# Reshaping a minibinder against a Campylobacter two-component regulator

The target was a two-component regulator from Campylobacter, possibly a single domain of the full protein.

Target sequence: MIEDVQNALLLAVAKKDEKVFKLSPNIKVNLTNEMIFEGDKQLFLTNIENKILWLFCYNINMVVTYDMIEDYAYEGYEVKKGSIHTAVLRLKKHLEGINVENVSGKGYILKKFSEN

Starting minibinder, 63 residues: MKERFRPLFEEIERLADRLGRPALGYMIRWSAEELLESGEATPDQVEAILREAIRELEERLRQ

Here is the predicted structure of the unmutated complex.
């Protein structure tokens, strides 16, 4: 348990593995420099959308709670869940085809794109 | 307890910002705070983890 958490933190920092992955057929991210691409074109998001996206990417396939989003993307300001939902919808609109799902009462989960 | 770790979190976030990975800095802090809150790691263990993270970030900045 403790060893697994220590390894997760070290992997988040040290990582030698999968730093570039796809979120959809045409969207990919690079964790090494926190850059987003559609094909060869780098994309730029609003400040809020960008912070939410990177919380998702560092927690790919795992739930990102409303509290995490509020703490990081909104810098601790109190926001309504409707505001977070709107920001996630804008993110999905900007990044065509990404798989973000609402986990009722908890937050959101971004799933890595995998080809058939 | 947070005051003990504040300088380490600040250094990690500063280094991560220089690497162009501000979200990484936040995720390290969040994870460390979760370990402390849950009791899954002692403060001494968390401090050791954070100091190792700082060393790794510093090495990456040299590359």
């Amino acid at each position: 348990m403790i060893e697994d958490v220590q390894n997760a933190l070290l992997l988040a920092v040290a990582k030698k593995d999968e730093k570039v992955f796809k979120l959809s057929p045409n969207i990919k991210v690079n964790l090494t420099n926190e850059m987003i691409f559609e094909g060869d074109k780098q994309l730029f998001l609003t400040n809020i959308e960008n912070k939410i996206l990177w919380l998702f990417c560092y927690n790919i396939n795992m739930v990102v709670t409303y509290d995490m989003i509020e703490d990081y993307a909104y810098e601790g300001y109190e926001v309504k869940k409707g505001s977070i939902h709107t920001a996630v919808l804008r993110l999905k609109k900007h990044l065509e085809g990404i798989n973000v799902e609402n986990v009722s009462g908890k937050g959101y989960i971004l799933k890595k794109f995998s080809e058939n | 307890m947070k005051e003990r770790f504040r300088p380490l979190f600040e250094e990690i976030e500063r280094l991560a910002d220089r690497l162009g990975r501000p979200a990484l800095g936040y995720m390290i802090r969040w994870s460390a705070e979760e370990l402390l809150e849950s009791g899954e790691a002692t403060p001494d263990q968390v401090e050791a983890i954070l100091r190792e993270a700082i060393r790794e970030l510093e090495e990456r900045l040299r590359q």

The site combined a hydrophobic patch on the target's helices (W54, L55, Y58, M68 and Y72), a polar edge around T32 and E34, and the N-terminal helix. The binder met it with its second and third helices and nearby loops.

All structures and binding effects here were model predictions, so experiments might show something different. Each trial added mutations to the parent, the best design up to that point, and was compared with it.

## Trial 1: A23Q and I49F

Binder A23, in helix 2, nestled against target W54, Y58 and Y72, and its backbone hydrogen-bonded to E34 and Y72. Binder I49, in helix 3, touched target Q6 and L9. Predicted binding was far weaker with these mutations, and both were dropped. No reliable complex emerged. Either larger side chain may have crowded the interface.

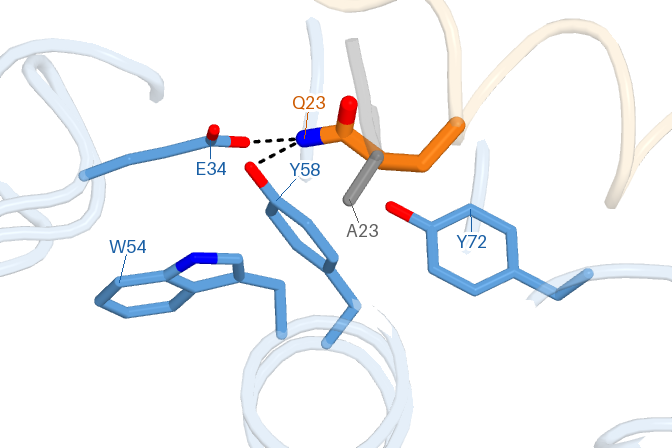
A23Q beside target E34, W54, Y58 and Y72, with the old side chain gray, the new one orange and target residues blue. Only one of the repeated predictions is pictured each time, with dashes for its possible hydrogen bonds; a bond that most other predictions lack is treated as absent in the text.

## Trial 2: Y26F, E40A and R60E

In helix 2, Y26 lay against target L55, D71 and Y72 and hydrogen-bonded to D71. The binder's loop residue E40 touched target M1, while R60 in helix 3 hydrogen-bonded to the target backbone at V13, A14 and K15, near positively charged K19.

The combination was expected to help and became the parent. The binder shifted: F26 added target M68, W30 reached target D67 and D71, and A40 and E60 made no lasting contacts. Better aromatic packing or less charge repulsion may have outweighed the lost hydrogen bonds, but no single mutation could be credited.

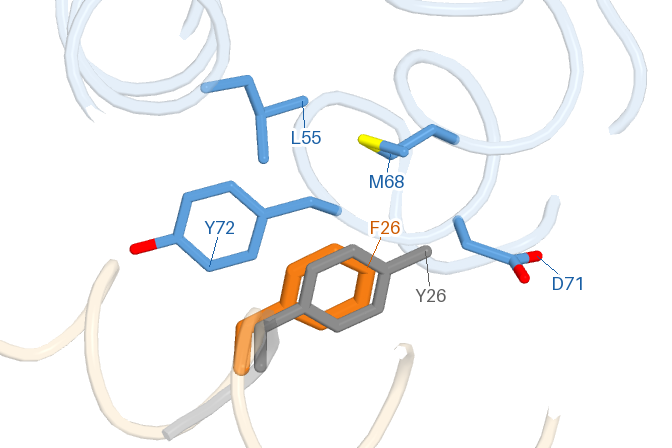
Y26F among target L55, M68, D71 and Y72.

## Trial 3: L24K, F26L and E60R

L24 in helix 2 touched target V13 and Y58, with a backbone hydrogen bond to E34. Binder F26 covered the hydrophobic patch, and E60 had no steady partner. These mutations were expected to hurt greatly, so the parent stayed. The binder could not be placed with confidence. A partly buried lysine charge or the missing aromatic ring could have been responsible.

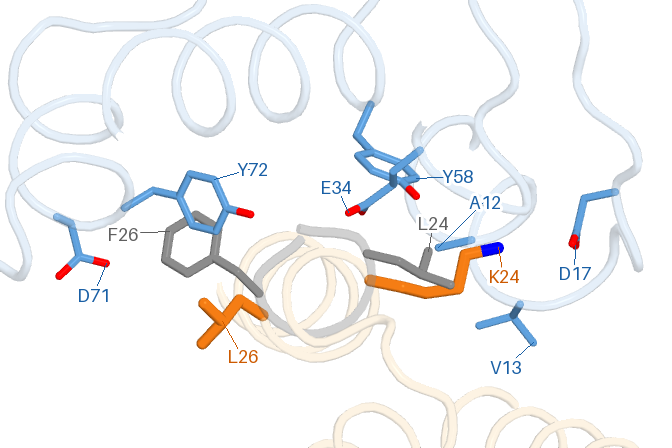
L24K and F26L with target V13, E34, Y58, D71 and Y72.

## Trial 4: R21N and L35F

From the loop before helix 2, R21 stretched along target T32, N33 and E34, hydrogen-bonding to Y58 and the L31 backbone. L35 in helix 2 touched target Q6 and L10. Predicted binding became much weaker, and the pair was discarded.

N21 bonded to target Y58 and the T32 backbone, and F35 met target M1, D4 and V5. The binder moved, losing the backbone bond from L24 to target E34. Either mutation might have pulled helix 2 out of position.

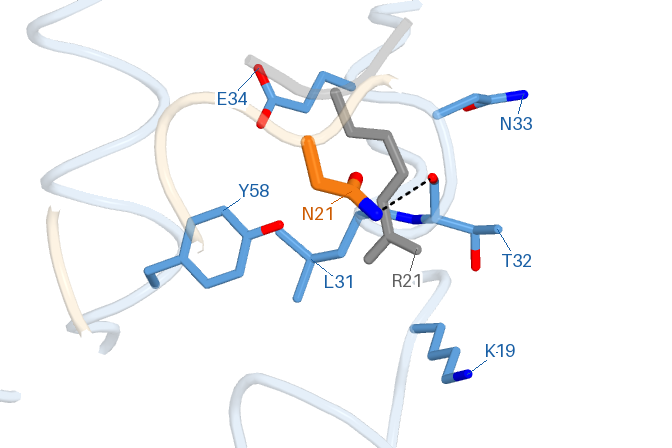
R21N near target L31, T32, N33, E34 and Y58.

## Trial 5: R21Y and F26Y

Tyrosine replaced both binder R21, on the polar edge, and F26, on the hydrophobic patch. The result was far weaker predicted binding, and neither was kept. No dependable arrangement was found. Because the starting design had accommodated Y26, the bulky ring at position 21 was the likelier cause.

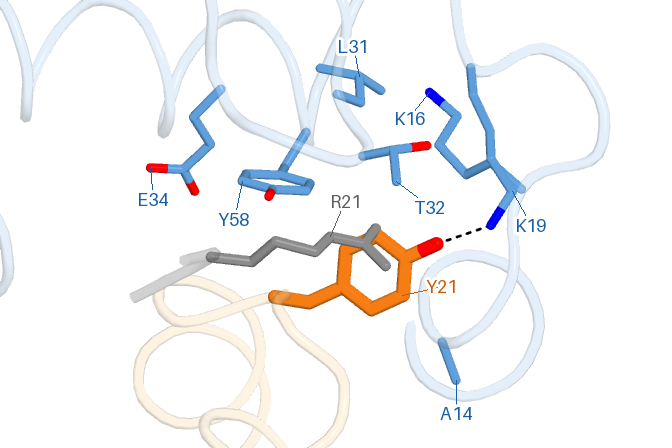
R21Y with target K19, L31, T32, E34 and Y58.

## Trial 6: R21Q, L24F and L35R

In the parent, R21 bonded to target L31 and Y58, L24 touched target V13 and Y58, and L35 met target Q6 and L10. The mutations were expected to hurt badly and were set aside.

In a shifted pose, Q21 held only a bond to the target's T32 backbone. F24 contacted target A12, K15 and Y58, and R35 formed a salt bridge with target D4. These gains apparently could not replace the original contacts.

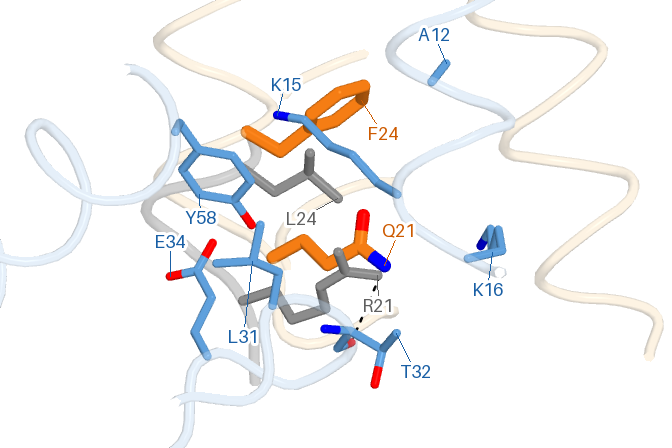
R21Q and L24F near target A12, K15, T32, E34 and Y58.

## Trial 7: G39P

G39 sat in a binder loop without a steady target partner. Predicted binding was essentially unchanged, and the parent was retained. P39 also stayed clear of the target, although binder I49 picked up target Q6. The loop seemed to tolerate proline's rigidity without profiting from it.

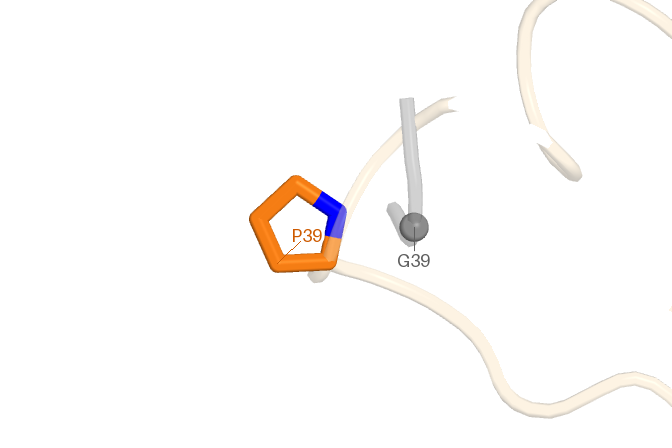
G39P, with no target residue close enough to draw.

## Trial 8: R21P

This mutation changed only binder R21, with its bonds to target L31 and Y58. Proline was expected to hurt severely and was rejected. No trustworthy complex remained. Proline has neither arginine's reach nor its hydrogen-bond donors, and it may also have distorted the loop.

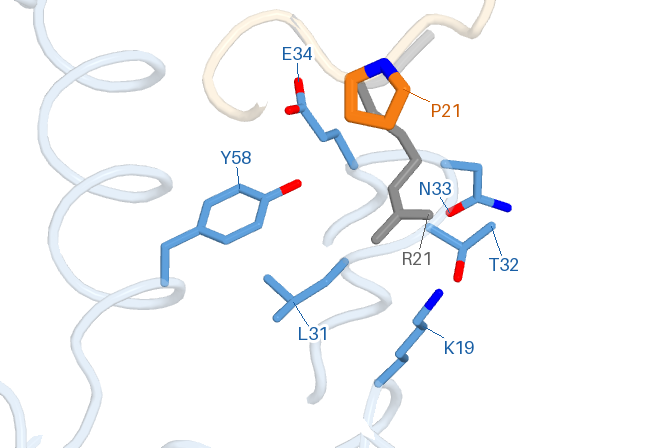
R21P beside target L31, T32, N33, E34 and Y58.

## Trial 9: R21E

Binder R21 lay near the like-charged target K19 while resting against acidic E34. Reversing its charge made predicted binding far weaker, so arginine stayed. E21 touched target T32 and formed a salt bridge with K16, but binder L24 lost its backbone bond to target E34, and F26 left target M68. Arginine's fit along this edge probably mattered more than one new charge pair.

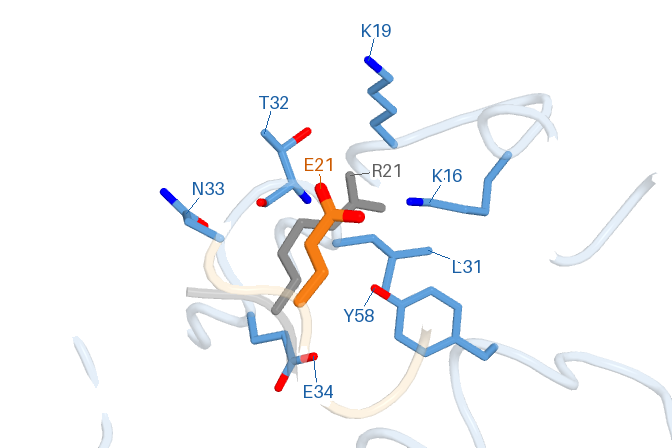
R21E with target K16, K19, T32 and E34.

## Trial 10: I49T and E56R

On helix 3, I49 touched target L10 and E56 touched target K15. The mutations made little difference to predicted binding and were not carried forward. T49 contacted target L10 and L11, while R56 sat near the positive charge of target K15. This flank appeared tolerant, though opposing effects could have cancelled.

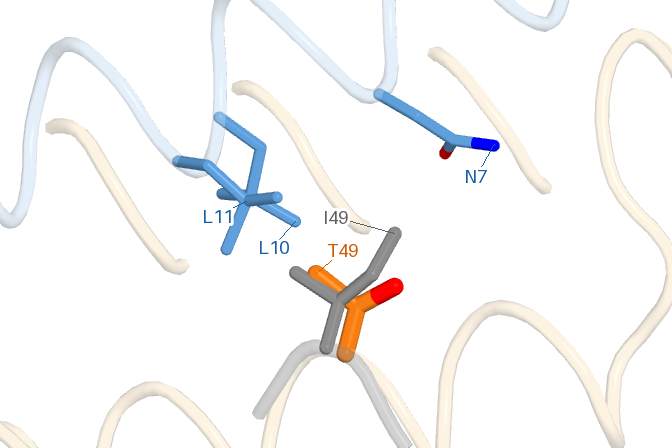
I49T near target N7, L10 and L11.

## Trial 11: F26I and L35I

Binder F26 spanned target L55, M68, D71 and Y72, and binder L35 met target Q6 and L10. With two isoleucines, predicted binding was much weaker, and the parent stood. The binder's placement became uncertain. Isoleucine branches close to the backbone and lacks a flat ring, so it may have suited both the helix and the patch poorly.

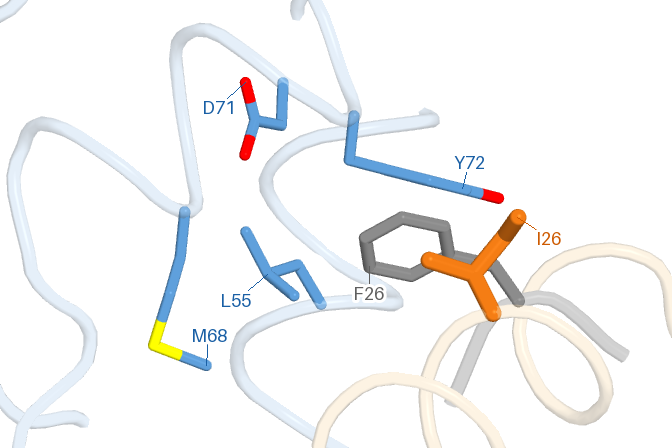
F26I among target L55, M68, D71 and Y72.

## Trial 12: S31Q

S31 in helix 2 rested against target L10. Glutamine was expected neither to help nor to hurt, and serine was retained. Q31 only grazed target A8 and L9. As the binder shifted, it gained contacts with target V5 and V13 but lost those with L10, plausibly an even trade.

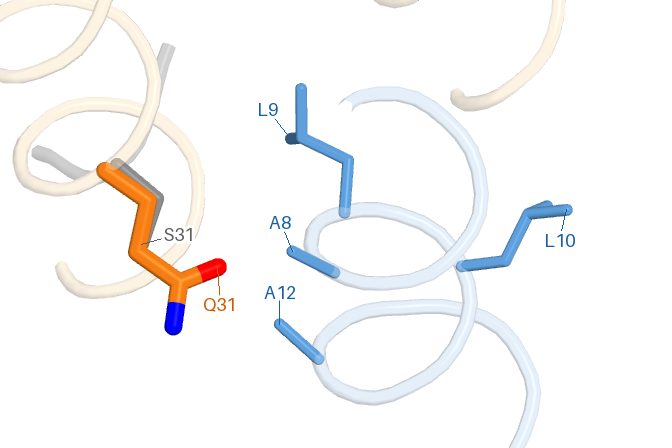
S31Q beside target A8, L9, L10 and A12.

## Trial 13: L24H

Binder L24 lay against target V13 and Y58, its backbone bonded to E34. Predicted binding was stronger with histidine, and this design became the parent.

H24 kept the contacts with target Y58 and E34 and added a hydrogen bond to the A12 backbone. The pose adjusted, and binder R21 exchanged its bonds to target L31 and Y58 for one to the T32 backbone. Histidine probably suited this boundary because its ring can both pack and hydrogen-bond.

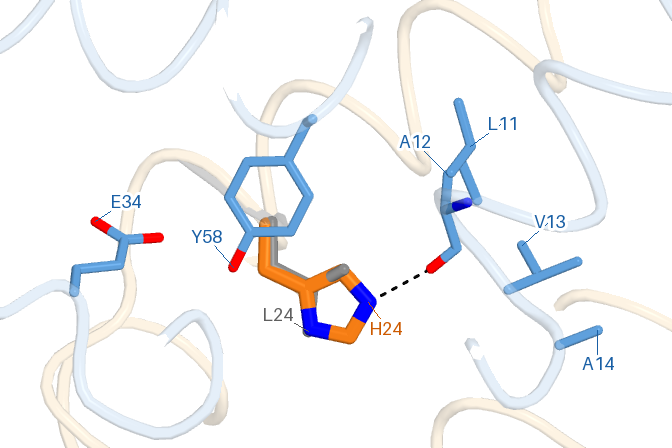
L24H with target A12, V13, E34 and Y58.

## Trial 14: R21L and R29M

Binder R21 now bonded to target T32 and leaned on E34, while R29 in helix 2 just brushed target D71. The pair was expected to hurt and was dropped. L21 touched target N33 and E34 without a hydrogen bond, and M29 had no stable contact. Losing the polar grip at position 21 was a plausible cause, though R29M may have contributed.

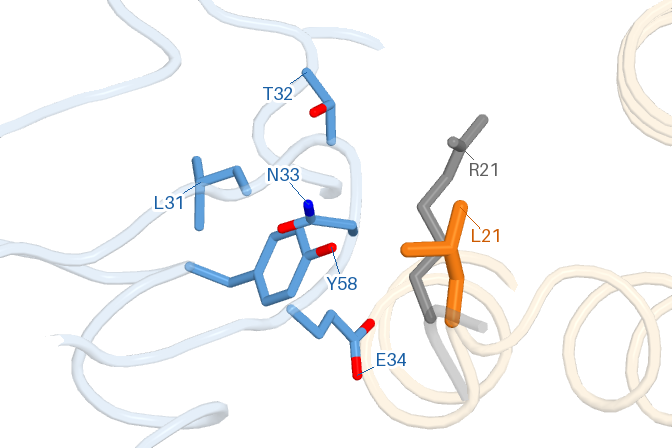
R21L near target T32, N33 and E34.

## Trial 15: S31R and I49K

Binder S31 and I49 both touched target L9 in this parent. Together the mutations gave stronger predicted binding, and both were carried forward.

R31 still lay on target L9 and also hydrogen-bonded to N59. K49 only skimmed target L10, while binder M27 gained target L55. Arginine's long stem and polar tip offered a likely explanation, but its effect was not separated from that of I49K.

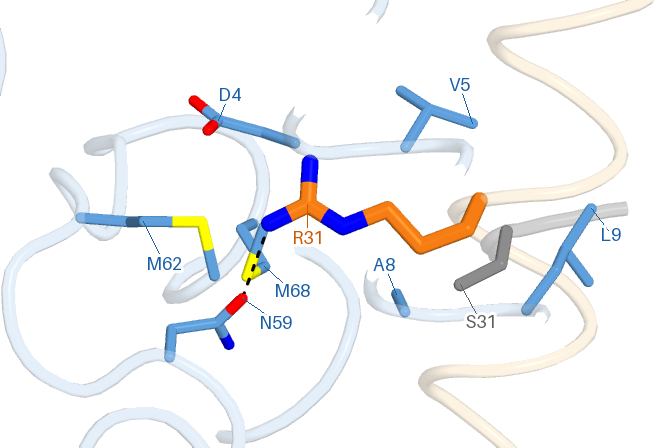
S31R with target L9, N59, M62 and M68.

## Trial 16: R21K, A23Q and A32G

Binder R21 held target T32 and E34, A23 sat against target W54, Y58 and Y72, and A32 in helix 2 had no regular partner. Predicted binding was far weaker, leaving the parent in place.

K21 lost the bond to target T32. Q23 kept its backbone bonds and added a side-chain bond to target Y72, but left Y58. G32 grazed target L10, and binder F26 lost target M68 and D71. Glutamine may have wedged helix 2 away from the patch, and glycine may have loosened that helix.

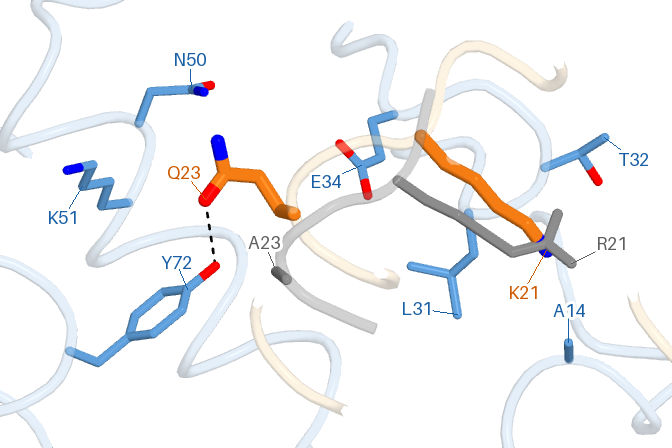
A23Q and R21K near target T32, E34 and Y72.

## The final design

The best design came from trial 15 and carried L24H, Y26F, S31R, E40A, I49K and R60E. Its predicted binding was far stronger than the starting design's, and its interface was modelled with confidence.

Final sequence: MKERFRPLFEEIERLADRLGRPAHGFMIRWRAEELLESGAATPDQVEAKLREAIRELEEELRQ

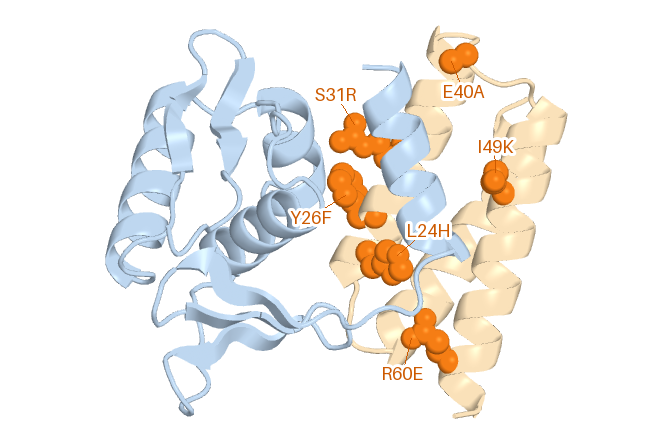
The final complex, with the target pale blue, the binder pale orange and side chains that differ from the start as orange spheres.

## What this target wants from a binder

The predictions favored helix 2 seated closely on the hydrophobic patch: a small A23 against the target's aromatic residues, an aromatic F26 beside it, and M27 and W30 covering target M68. Binder M27 and W30 were never varied, and positions 23 and 26 changed only alongside others, so those preferences remained inferences.

Around this core, the predictions favored side chains able to both pack and hydrogen-bond. Single mutations supported arginine at binder position 21 and histidine at 24, although the H24 bond to target A12 was not seen in the final complex. Binder R31 linked target L9 and N59, and at the margins L35 touched target Q6 and E56 paired with target K16.

Above all, the predictions argued against replacing R21, since every trial that did so was expected to hurt. They also disfavored combinations that enlarged A23, removed the ring at position 26 or replaced L35. New salt bridges did not rescue predicted binding when the contacts around R21 were lost.